Researcher: The target is an HTH Mu-type domain-containing protein from Alphaproteobacteria: MMRKGLSSRVLTERASNDPQRMRARKTEAKIMEMMPIRVWLSCTAVARLIGIPDDRKTRARLDRLAHDGKIERKREQGTHGPVYLFRRVS

The starting nanobody, numbered sequentially along its chain, is: QVQLVESGGGVVQPGRSLRLSCAASGFTVRENVMGWYRQAPGKQRELVASISSRRGPTNYADSVKGRFTISRDNSKNTMYLQMNSLKPEDTAVYYCAKIDILSPFDLKFYWGQGTQVTVSS

Modeller: All structures and outcomes here come from computational prediction, with nothing measured at the bench.

Researcher: What does V33I, in the binder's CDR1, do?

Modeller: Predicted binding is stronger. Valine makes no steady contact with the target, whereas isoleucine rests against target L49, and binder I101 gains contact with target L41. The extra carbon probably lets the side chain reach this hydrophobic surface. V33I is carried forward.

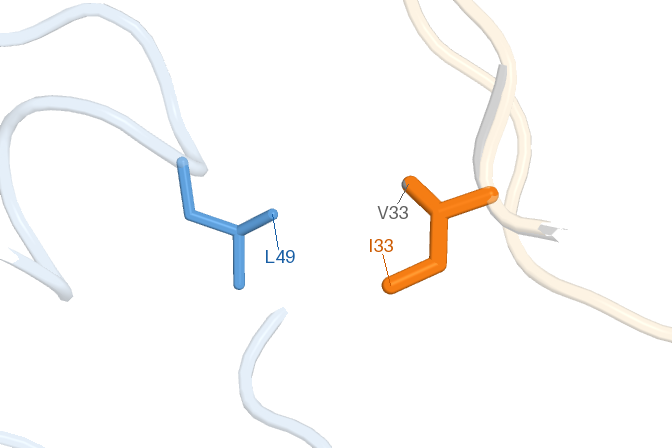
V33I beside target L49, with the old binder laid onto the new pose, the old side chain gray, the new one orange and target residues blue. Each close-up shows one of several predicted models, with close polar atoms joined by dashes; the discussion ignores those that don't recur across predictions.

Researcher: And adding F105L, in CDR3?

Modeller: That variant ranks lower. Phenylalanine lies against target S42, V83 and L85, which leucine only grazes. Both are hydrophobic, so this patch seems to need the ring's reach and broad face.

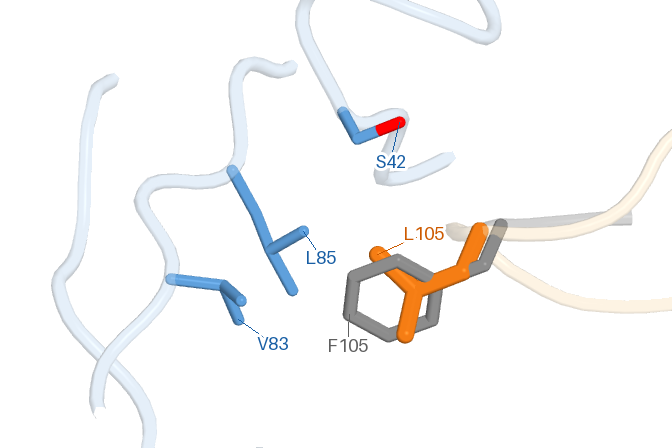
F105L with target S42, V83 and L85.

Researcher: What about L107F, further along that loop?

Modeller: Predicted binding is much weaker. Leucine nestles against R48 and L49 on a target helix, but with phenylalanine the binder cannot be placed reliably. A larger, rigid ring may not fit there.

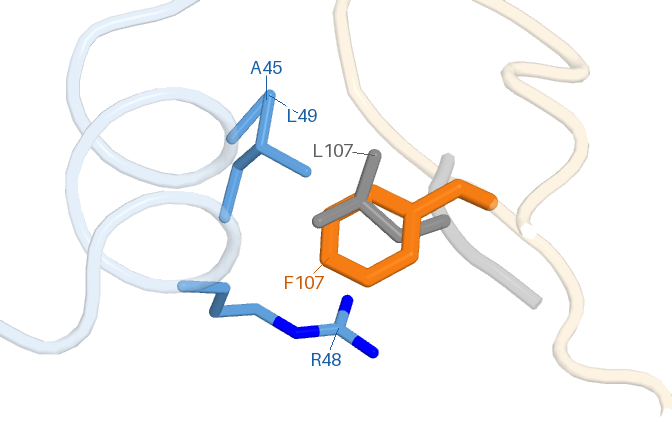
L107F with target A45, R48 and L49.

Researcher: How does I99W, also in CDR3, fare?

Modeller: It ranks far worse. Isoleucine only brushes target L49, while tryptophan presses against it, so the contacts do not explain the loss. Its bulk might disturb the loop's shape.

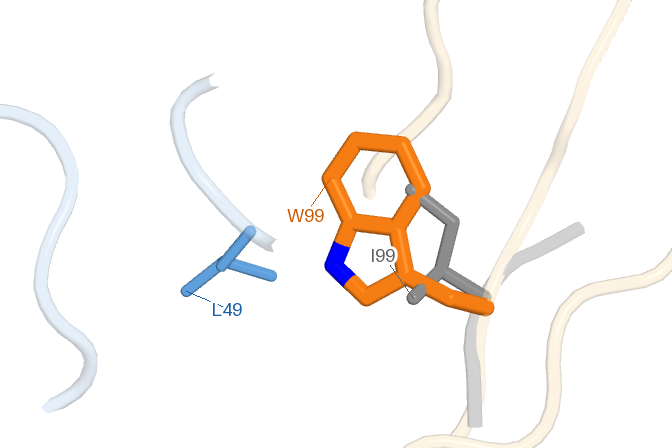
I99W beside target L49.

Researcher: What happens with S53A, in CDR2?

Modeller: Predicted binding is essentially unchanged. Neither residue touches the target consistently, which suggests the serine hydroxyl contributes little to the interface. The binder keeps S53.

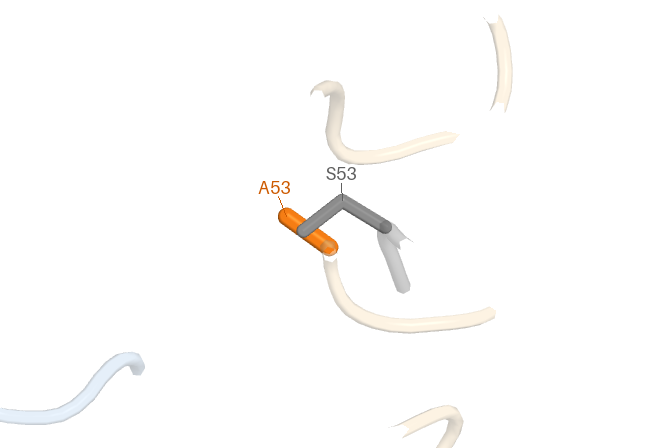
S53A, with no target residue close enough to draw.

Researcher: And P57T, in the same loop?

Modeller: It ranks about level with the best design so far. Threonine sits against target E33 just as proline does, and its hydroxyl brings no apparent benefit. It is not kept.

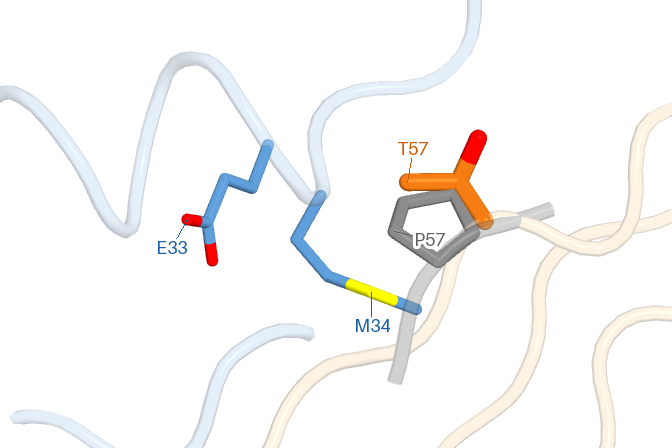
P57T with target E33 and M34.

Researcher: What does P104W do in CDR3?

Modeller: Predicted binding is sharply reduced. Proline tucks against target W40 and L85, while its backbone hydrogen-bonds with target S42. Tryptophan leaves the complex without a dependable arrangement. The compact proline ring probably shapes the loop for that bonding, a job a bulky aromatic would do poorly.

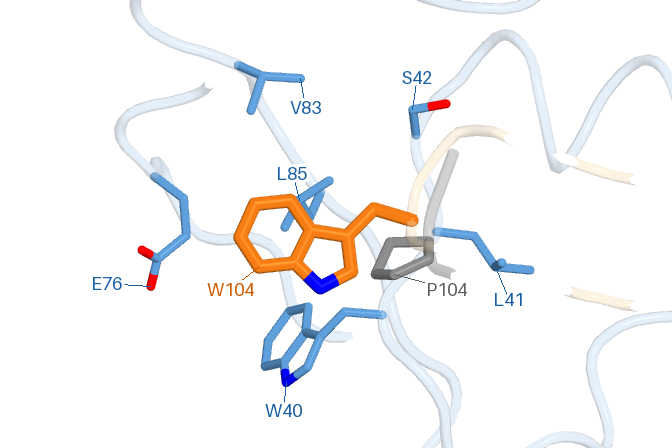
P104W with target W40, L41, S42, E76, V83 and L85.

Researcher: Back in CDR2, how does P57L compare?

Modeller: The ranking hardly moves, and the mutation is set aside. Proline's packing against target E33 gives way to glancing contacts with target E33, M34 and R88. Binder R55 also comes near target R88, bringing positive charges together without an evident net cost.

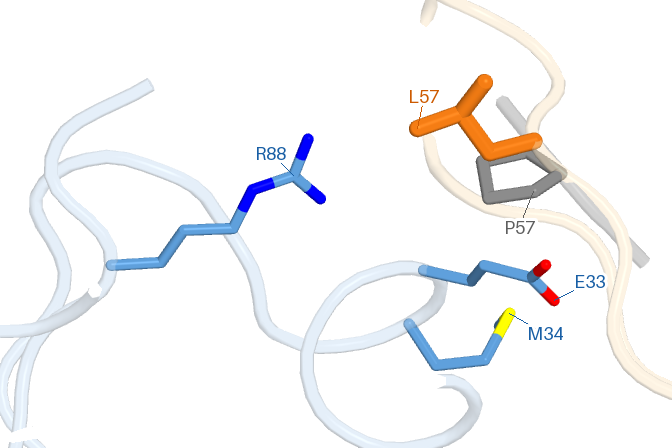
P57L with target E33, M34 and R88.

Researcher: What about N59S, also in CDR2?

Modeller: Predicted binding is weaker. Asparagine lies against target M34 and hydrogen-bonds to the backbone of target I50. Serine instead contacts target E33 and bonds to its backbone, and the pose shifts. Binder P57 moves from target E33 to I37, binder I33 loses target L49, and binder L47 loses target G51. Serine may be too short to hold the earlier arrangement.

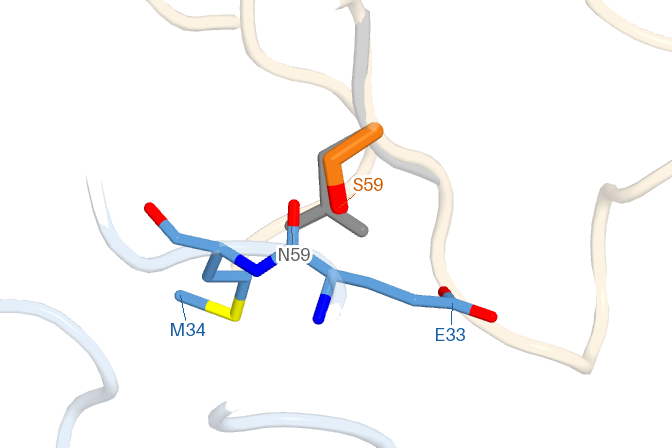
N59S with target E33 and M34, the old binder laid onto the new pose.

Researcher: And N59L at that position?

Modeller: This one ranks about the same, so N59 stays. Leucine gives up the hydrogen bond but lies against target K30, M34 and I50. Binder S52 gains target M34 and binder D62 forms a salt bridge with target K30, while binder P57 leaves target E33. The gains plausibly offset the losses.

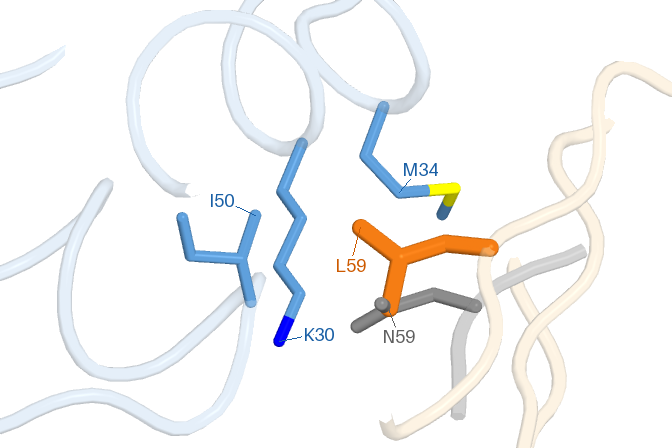
N59L with target K30, M34 and I50.

Researcher: How does S103F, in CDR3, turn out?

Modeller: It ranks far lower. Serine only skims target L41, yet with phenylalanine the binder's placement becomes uncertain. There may be little room for a large ring immediately before binder P104.

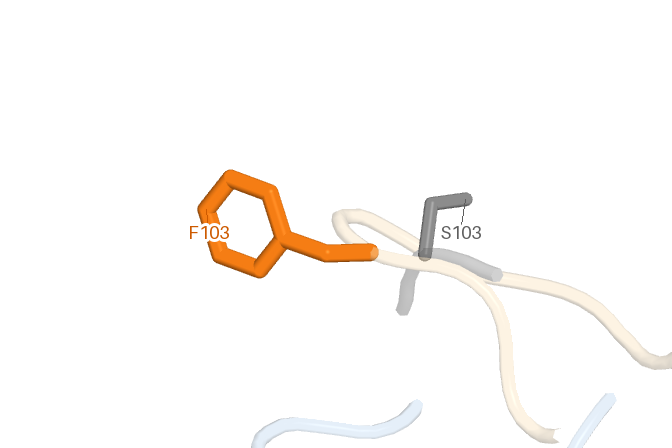
S103F, with the variant laid onto the earlier design's pose and no target residue close enough to draw.

Researcher: What does P57G do in CDR2?

Modeller: Predicted binding is much stronger, making V33I/P57G the best design so far. Where proline rests on target E33, glycine only brushes E33 and M34. Elsewhere, binder S52 meets target M34, binder I101 reaches target P36, and binder D62 forms a salt bridge with target K30.

Threonine and leucine bring no such gain, so removing proline is not enough. Glycine's small size or flexibility may let the binder settle better. The S52 and D62 contacts also appear with N59L, so they alone do not explain the result.

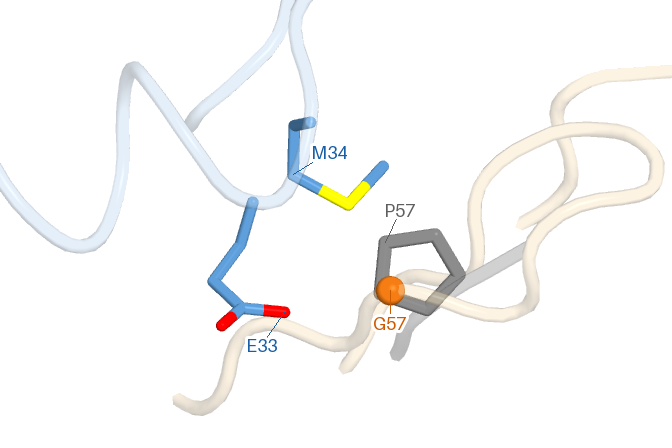
P57G with target E33 and M34.

Researcher: On that background, what about L107Y in CDR3?

Modeller: The variant ranks far worse. Leucine fits against target R48 and L49, whereas tyrosine yields no trustworthy pose. Together with L107F, this suggests that the spot accommodates a branched aliphatic side chain much better than an aromatic one.

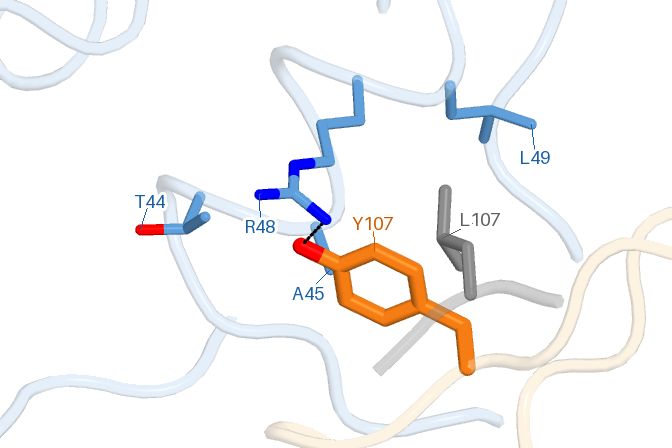
L107Y with target T44, A45, R48 and L49.

Researcher: And G57D, in CDR2?

Modeller: Predicted binding is reduced. Aspartate keeps glycine's faint contacts with target E33 and M34 and also grazes target R88. Restoring a side chain may undo glycine's advantage, and a negative charge near target E33 could add to the cost.

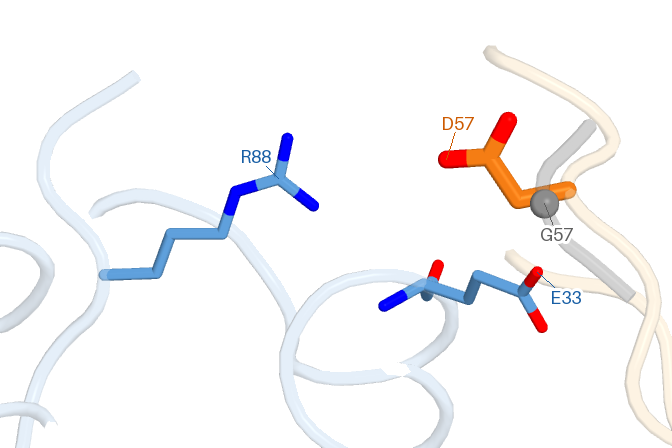
G57D with target E33 and R88.

Researcher: What happens next door with T58D?

Modeller: It ranks lower. Threonine and aspartate both touch target E33 and M34 only lightly, so the contacts offer no clear explanation. Repulsion from target E33 is one possibility.

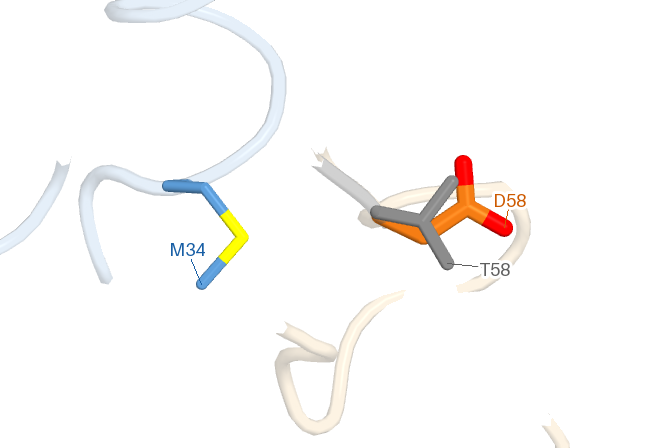
T58D beside target M34.

Researcher: How does S103T fare in CDR3?

Modeller: There is no real change in predicted binding, and serine stays. The faint contact with target L41 disappears, while binder S52 and G57 gain hydrogen bonds to the backbones of target M34 and E33, respectively. Set beside S103F, this suggests that the position tolerates a small substitute.

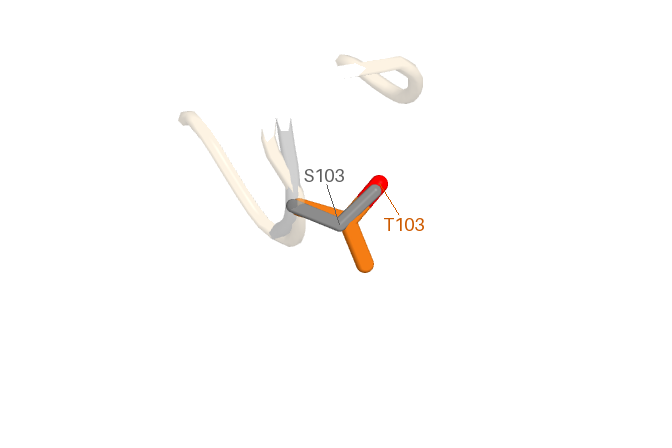
S103T, with no target residue near enough to show.

Researcher: And F109Y, also in CDR3?

Modeller: It ranks about the same and is not carried forward. Phenylalanine leans on target R48, which tyrosine scarcely reaches, while binder P104 gains contact with target L41. The added hydroxyl seems to offer no net advantage.

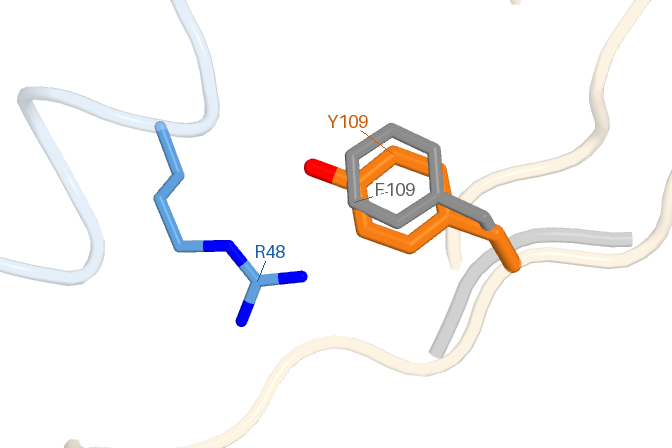
F109Y beside target R48.

Researcher: Which design is best overall?

Modeller: V33I/P57G, which ranks far better than the start and has a confidently predicted interface: QVQLVESGGGVVQPGRSLRLSCAASGFTVRENIMGWYRQAPGKQRELVASISSRRGGTNYADSVKGRFTISRDNSKNTMYLQMNSLKPEDTAVYYCAKIDILSPFDLKFYWGQGTQVTVSS

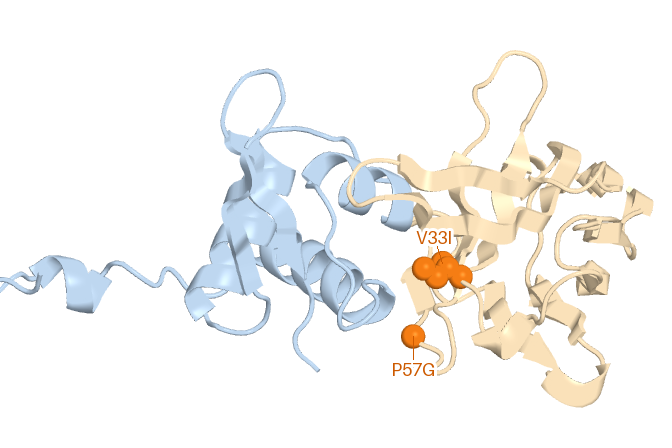
The final complex, with the target pale blue, the binder pale orange and the changes V33I/P57G marked by orange spheres.

Researcher: What does this target want from a binder?

Modeller: The predictions favor a largely hydrophobic CDR3 with closely fitted side chains. Binder I101 covers target P36, V39 and L41. Proline at binder 104 sits against target W40 and L85 and hydrogen-bonds through its backbone to target S42, while an aromatic ring at binder 105 spans target S42, V83 and L85. The target helix carrying R48 and L49 is best served by isoleucine at binder 33 and leucine at 107, with either phenylalanine or tyrosine at 109.

In CDR2, they favor glycine at 57 and a residue at 59 that reaches target M34 and I50, as asparagine and leucine do. The framework also takes part in the modelled interface, although no variant tests it: binder L47 meets target I50 and G51, and binder D62 forms salt bridges with target K26 and K30.

In the binder, the predictions argue against bulky aromatics at 99, 103, 104 and 107, against shortening F105 to leucine or N59 to serine, and against aspartate at 57 or 58, near target E33.